Interviewer: The target is DNA gyrase inhibitory protein from Gammaproteobacteria: MNYEIKQEEKRTVAGFHLVGPWEQTVKKGFEQLMMWVDSKNIVPKEWVAVYYDNPDETPAEKLRCDTVVTVPGYFTLPENSEGVILTEITGGQYAVAGSSCSR

The starting nanobody, numbered sequentially, is: QVQLVESGGGSVQAGGSLRLSCAASGNTSRIVIMGWFRQAPGKEREGVAALMKIAGITYYADSVKGRFTVSLDNAKNTVYLQMNSLKPEDTALYYCAARVSGTLRRFLRGNTADYWGQGTQVTVSA

Predicted starting complex, target first:
């Protein structure tokens, strides 16, 4: 199945919201996410970074990002998932690991 | 339908350096993790180093920490292994490997991958 054809679908994601310089927080966020994914035996589909700010206009210490994995639509957070956000995203605002064909 | 092609293997004296390359081609957009395994004669294959393509997060086996560096050229879909301060016990057939899911720890410790290269020999003489 080719996910490129289905870029319009909403994607359920779970992970962490971080604030601070992106060169630090994105890496730290994915490290934290990987530990959570491992500890809960989650099988991630895609690893996604979501960037909310313009670094030319927002001080580095206030930059916002999310580091998340895509999960099935029926997914619910396991016990002891404190700080983990569960939400939906659509195409166009994120970087996906290993993909150059997404918008 | 991913192909992984290693290069850069060879013979060096202890204390020397080598840089391995692994070019990925085909349907590479789904690859999440790339890395290196090695197998010495008479031993089980073991994970050496890996990275997650997003954010460049890396993970190393304890035996190579501080001596080996894994890196990625995203534009070329090529992962590198810079090997410094080589020891005779680093002698092995080095394999490039890739996964479309999972984490770095599961990849290296699980000794499993979705795609494997054919291997490139590294020989370190005393």
């Amino acid at each position: 199945m080719n996910y490129e054809i289905k870029q319009e679908e909403k994607r359920t994601v779970a992970g962490f919201h971080l604030v601070g310089p992106w060169e630090q927080t994105v890496k730290k966020g994915f490290e934290q996410l990987m530990m959570w994914v491992d500890s809960k035996n989650i099988v991630p589909k895609e690893w996604v970074a979501v960037y909310y700010d313009n670094p030319d206009e927002t001080p580095a210490e206030k930059l916002r990002c999310d580091t998340v994995v895509t999960v099935p639509g029926y997914f619910t957070l396991p016990e002891n998932s404190e700080g983990v956000i569960l939400t939906e995203i659509t195409g166009g605002q994120y970087a996906v690991a290993g993909s150059s064909c997404s918008r | 339908q991913v192909q992984l092609v290693e290069s850069g293997g060879g013979s060096v004296q202890a204390g020397g350096s080598l840089r391995l390359s692994c070019a990925a081609s085909g349907n590479t957009s789904r690859i999440v993790i790339m890395g290196w395994f090695r197998q010495a004669p008479g031993k089980e294959r073991e994970g050496v180093a890996a990275l997650m393509k997003i954010a460049g997060i890396t993970y190393y086996a304890d035996s190579v920490k501080g001596r080996f560096t894994v890196s990625l050229d995203n534009a070329k879909n090529t992962v590198y292994l810079q090997m410094n301060s080589l020891k005779p016990e680093d002698t092995a057939l080095y394999y490039c490997a890739a996964r479309v899911s999972g984490t770095l720890r599961r990849f290296l410790r699980g000794n499993t991958a979705d795609y494997w290269g054919q291997g490139t020999q590294v020989t370190v003489s005393a």

Designer: All structures and binding effects here are computed estimates that would need testing in the laboratory.

Interviewer: What do V100→D and T103→V do in the nanobody's CDR3?

Designer: Predicted binding is weaker, with no reliable placement on the target. Binder T103 lies against target M34, V37, D38 and W47 and hydrogen-bonds to D38. Valine has a similar shape but lacks the hydroxyl, a plausible cost, although the new charge at noncontacting position 100 could also matter. The starting design remains the reference.

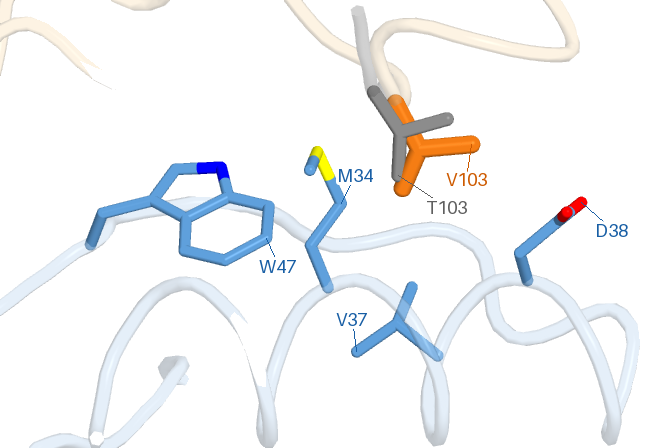
T103→V beside target M34, V37, D38 and W47, with the old side chain gray, the new one orange and target residues blue. These views use one predicted model apiece and draw its polar contacts as dashes; some don't hold up in repeat predictions, and the text doesn't count them.

Interviewer: How about V32→A in CDR1, with M52→F and G56→E in CDR2?

Designer: The modelled interface improves, and this variant becomes the reference. Binder M52 touched only target W47, whereas F52 also reaches F30 and M34, a hydrophobic patch suited to an aromatic ring. A32 only grazes W47, and position 56 still has no lasting contact. The nanobody shifts, and its R106 trades hydrogen bonds to the target's V37 and I42 backbone for bonds to N41 and the D38 backbone. F52 is a likely contributor, but is not isolated.

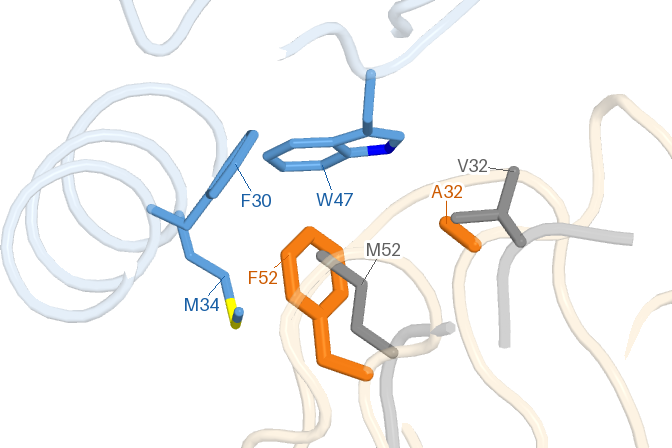
M52→F and V32→A with target F30, M34 and W47.

Interviewer: And I54→P, T103→S and R106→N?

Designer: The variant ranks far lower, and its position is uncertain. Binder I54 rested on target F30, W47, V48 and A97; proline offers less reach and constrains CDR2. Serine drops the methyl of T103, and asparagine cannot reproduce the salt bridge from R106 to target D38. Any of these could hurt.

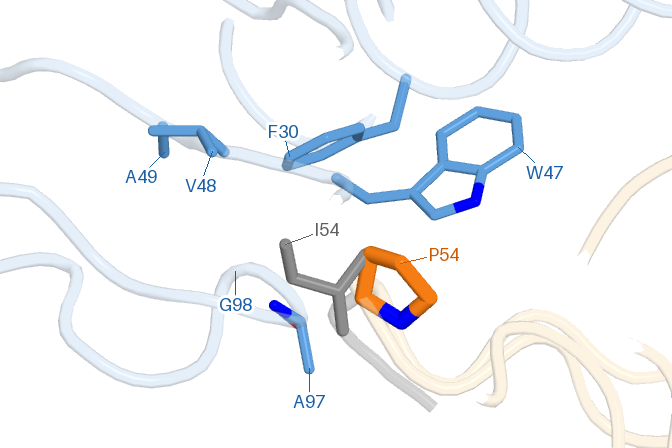
I54→P with target F30, W47, V48, A49, A97 and G98.

Interviewer: What happens with A32→G, I57→L and L104→I?

Designer: Predicted binding is much weaker, with no dependable binding mode. Binder I57 meets K27, F30 and E31 on the target helix, and L104 meets M34. Both swaps stay hydrophobic but move a branch, so shape may matter. Glycine might also loosen CDR1.

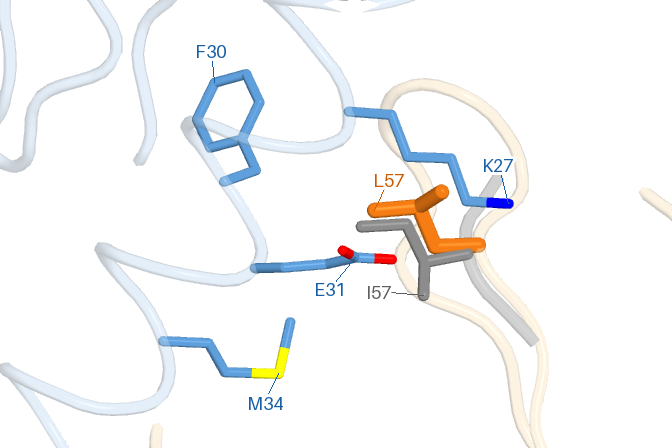
I57→L, overlaid on the earlier pose, with target K27, F30, E31 and M34.

Interviewer: Suppose CDR2 takes I54→Y, A55→G and I57→N.

Designer: The modelled interface deteriorates sharply, leaving the arrangement unclear. All three original residues touch target F30. Tyrosine adds bulk, glycine removes a methyl and asparagine is polar, so together they probably spoil the nonpolar fit around that ring.

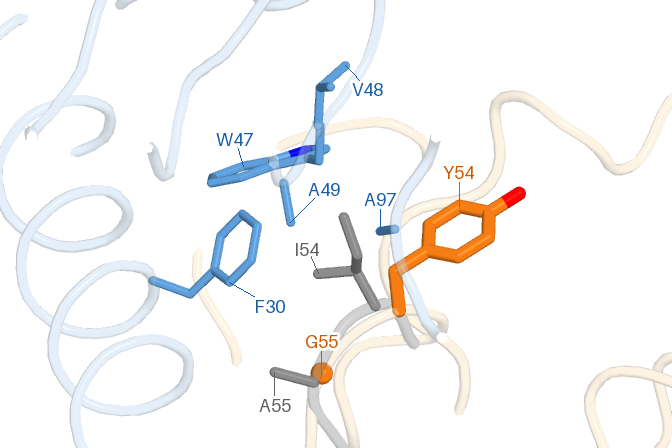
I54→Y and A55→G, overlaid on the earlier pose, with target F30, W47, V48, A49 and A97.

Interviewer: What about A55→M alone?

Designer: It ranks far lower and cannot be placed with confidence. The binder's alanine sits against target F30. Methionine is nonpolar too, so I suspect there is too little room for it.

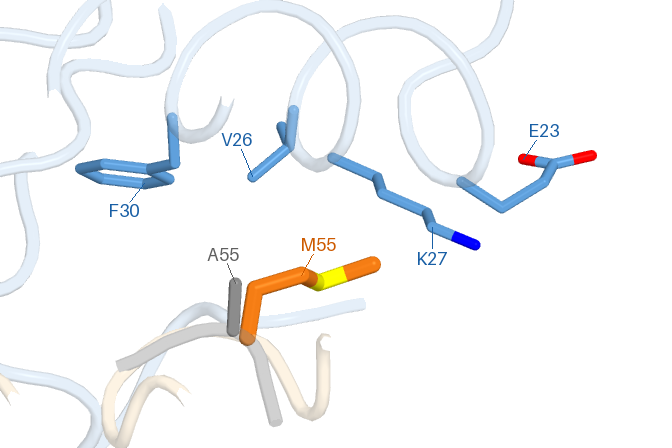
A55→M with target E23, V26, K27 and F30.

Interviewer: How do A32→G and F52→W fare?

Designer: Predicted binding is far weaker, and no convincing complex emerges. Tryptophan may be too large for the space F52 fills among target F30, M34 and W47. However, A32→G, which removes a slight contact with W47, appeared in an earlier losing variant too.

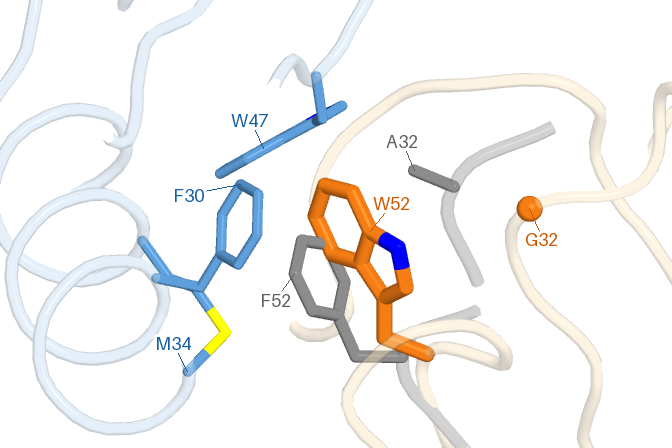
F52→W and A32→G with target F30, M34 and W47.

Interviewer: And S29→D in CDR1 with S101→H in CDR3?

Designer: Predicted binding is stronger, so both enter the reference. Binder S101 touched target P44; histidine instead lies against K45 and hydrogen-bonds to its backbone, apparently using its longer, polar side chain to reach the strand. Binder A55 gains target K27, while R106 regains its bond to the V37 backbone and loses those to the D38 backbone and N41, now simply resting against N41. Position 29 stays out of contact, though its contribution cannot be separated.

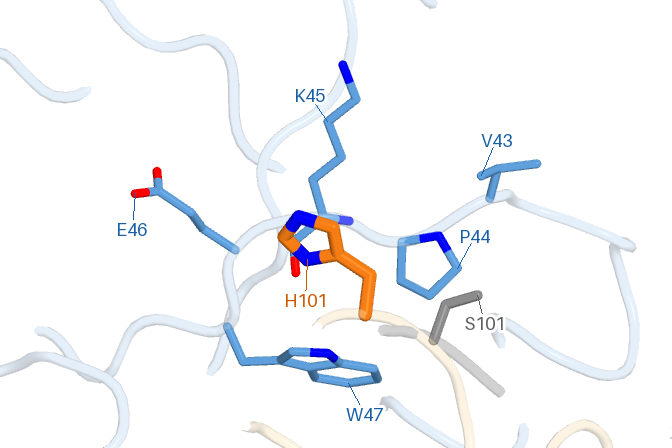
S101→H with target V43, P44, K45, E46 and W47.

Interviewer: What does G110→T do in CDR3?

Designer: The variant ranks lower. Neither residue engages the target, but binder A55 loses target K27 and T103 loses M34, while I57 gains M34. The effect seems indirect, perhaps through loop shape.

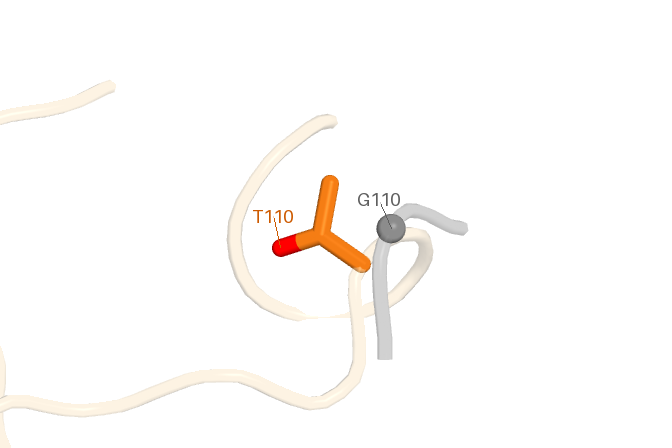
G110→T, with no target residue near enough to draw.

Interviewer: How about G102→N with T103→F?

Designer: The modelled interface deteriorates badly, without a trustworthy pose. Binder G102 skims target P44 and W47, where a side chain may crowd the loop. Phenylalanine adds bulk beside it and cannot keep the hydrogen bond to target D38.

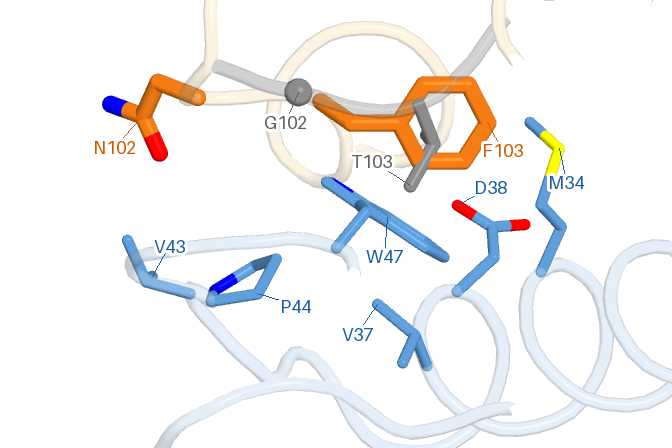
T103→F and G102→N with target M34, V37, D38, V43, P44 and W47.

Interviewer: What comes of A55→P?

Designer: Much weaker predicted binding, with the placement in doubt. Alanine touches target K27 and F30. Proline restricts the backbone and removes its amide hydrogen, possibly distorting CDR2. Together with methionine, this suggests a site with little tolerance for bulk or strain.

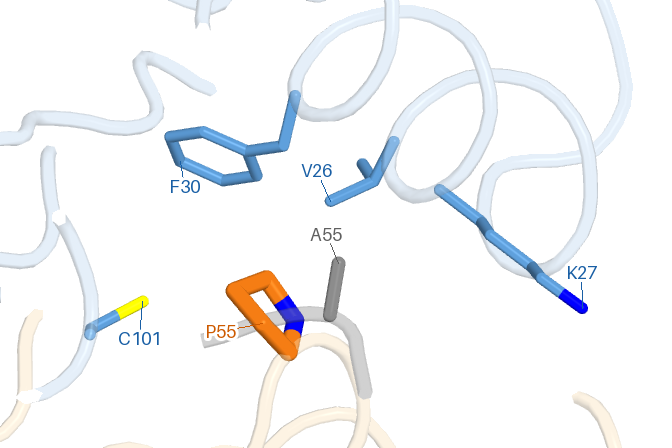
A55→P with target V26, K27, F30 and C101.

Interviewer: And H101→K with T103→K?

Designer: That ranks far lower, with no settled orientation. Lysine at 103 might seem to complement target D38, but threonine also fits against nonpolar M34, V37 and W47, poor neighbours for a charge. The other lysine replaces histidine beside positively charged target K45. Either could be responsible.

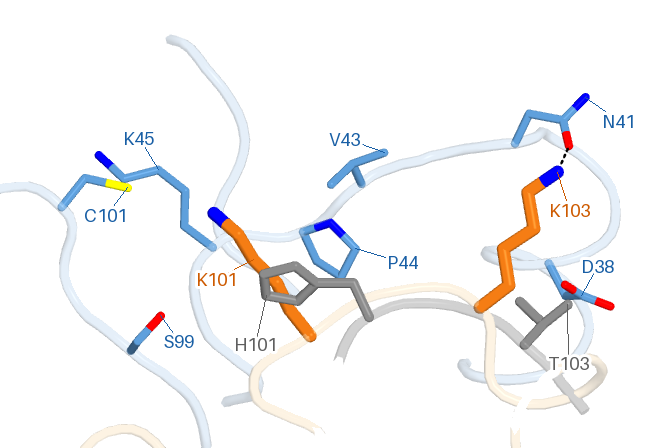
T103→K and H101→K with target D38, N41, V43, P44, K45, S99 and C101.

Interviewer: What about R99→I in CDR3?

Designer: Predicted binding is much stronger, and I99 joins the reference. The contacts do not explain it: neither residue steadily touches the target, and binder R106 merely stops resting on target N41. A branched hydrophobic residue might support the loop's conformation better, but that is conjecture.

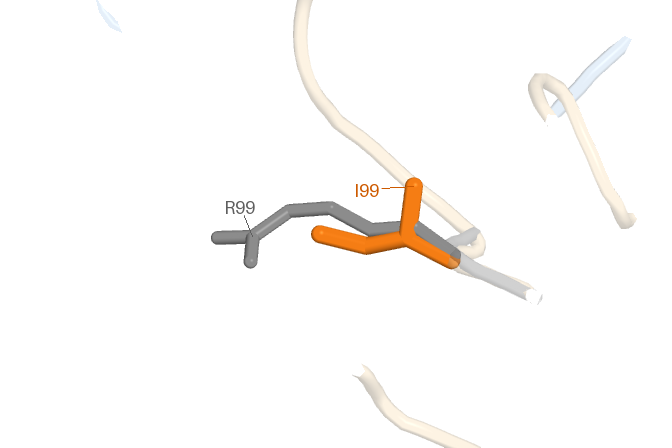
R99→I, with the old binder overlaid on the new pose and no target residue near enough to draw.

Interviewer: How do R30→S, R109→E and G110→T compare?

Designer: The ranking is essentially unchanged, so the reference stays. These CDR1 and CDR3 positions make no lasting target contact before or after, which may explain why even a charge reversal is tolerated. Binder R106 touches target N41 again.

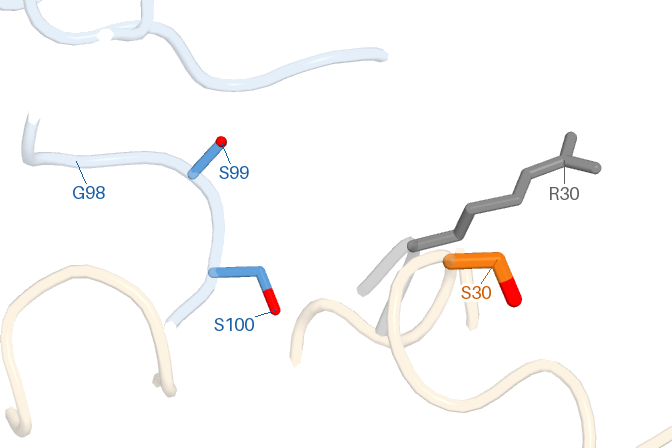
R30→S with target G98, S99 and S100.

Interviewer: And R30→S by itself?

Designer: Predicted binding is about the same, and it is not kept. Binder I54 picks up target A97, but position 30 remains unengaged, so its positive charge appears dispensable.

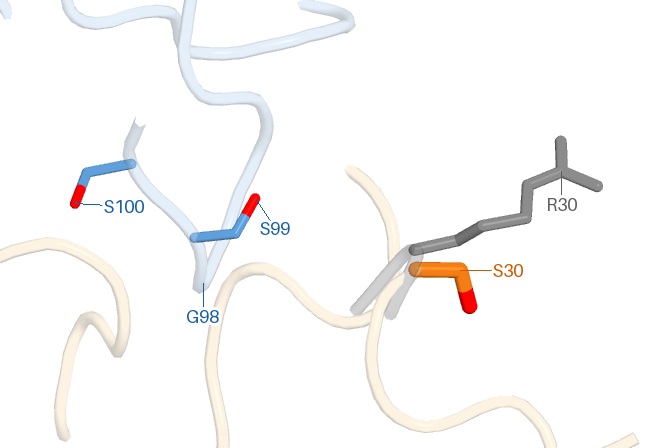
R30→S near target G98, S99 and S100.

Interviewer: What happens with D29→K, I31→A and T103→V?

Designer: The modelled interface deteriorates severely, and the docking becomes unreliable. Valine again removes the hydroxyl that bonds to target D38. Binder D29 and I31 have no persistent target contacts, but changing them could disturb CDR1, so valine is only a suspect.

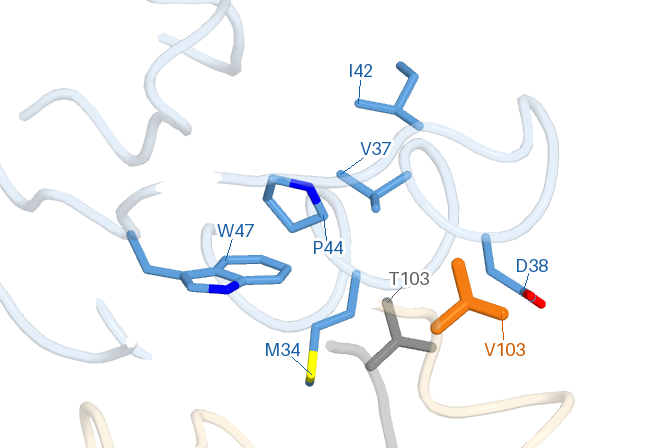
T103→V with target M34, V37, D38, I42, P44 and W47.

Interviewer: What about R30→S with G110→T?

Designer: The variant ranks about level, leaving the reference in place. Neither position engages the target. G110→T was costly alone before I99 was present, so its effect seems to depend on the surrounding sequence.

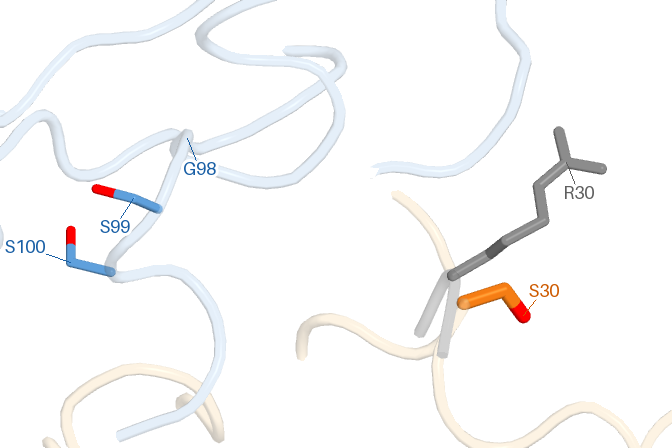
R30→S alongside target G98, S99 and S100.

Interviewer: And T103→A alone?

Designer: Predicted binding is far weaker. Alanine loses the hydrogen bond to target D38 and the contact with M34, and only brushes V37, D38, P44 and W47. Binder R105 moves against D38 without making up the loss. This isolates position 103, where threonine probably matters for both its hydroxyl and its snug fit.

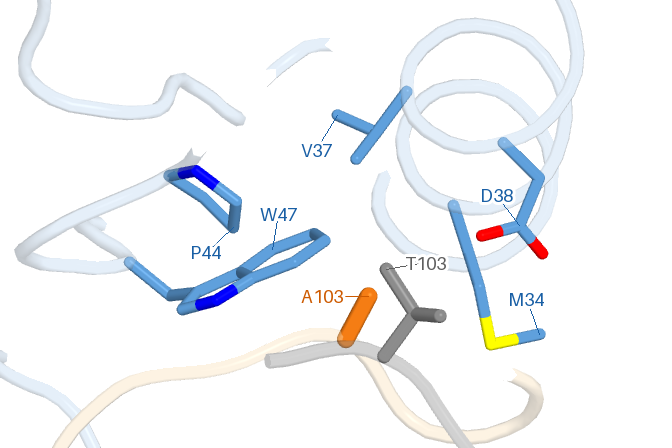
T103→A with target M34, V37, D38, P44 and W47.

Interviewer: Which design comes out best overall?

Designer: The one carrying S29→D, V32→A, M52→F, G56→E, R99→I and S101→H. It ranks far above the start and has a confidently modelled interface: QVQLVESGGGSVQAGGSLRLSCAASGNTDRIAIMGWFRQAPGKEREGVAALFKIAEITYYADSVKGRFTVSLDNAKNTVYLQMNSLKPEDTALYYCAAIVHGTLRRFLRGNTADYWGQGTQVTVSA

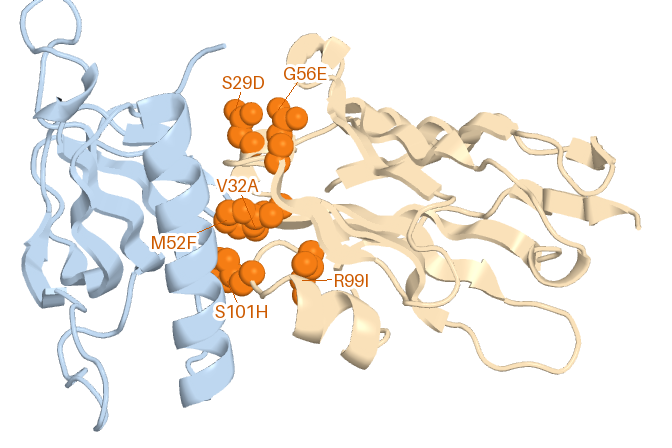
The whole final complex, with the target pale blue, the binder pale orange and side chains that differ from the start as orange spheres.

Interviewer: What does this target want from a binder?

Designer: The predictions favor closely fitted nonpolar side chains over target F30, M34 and W47. Binder F52 spans that patch, I54 and a small A55 meet F30, I57 lies along K27, F30 and E31, and L104 covers M34.

Beside the patch, they favor specific polar partners. Binder T103 hydrogen-bonds to target D38 while fitting against M34, V37 and W47. R106 forms a salt bridge with D38 and bonds to the V37 and I42 backbone. Along the target strand, binder H101 rests on K45, and G102 makes a backbone hydrogen bond to W47. Away from the contacts, isoleucine is strongly preferred to arginine at binder position 99.

They argue against methionine or proline at binder position 55 and against replacing T103: every variant doing so ranks lower, although only alanine is isolated. Reshaping positions 54 and 57 or enlarging F52 also looks risky, on evidence from combined substitutions.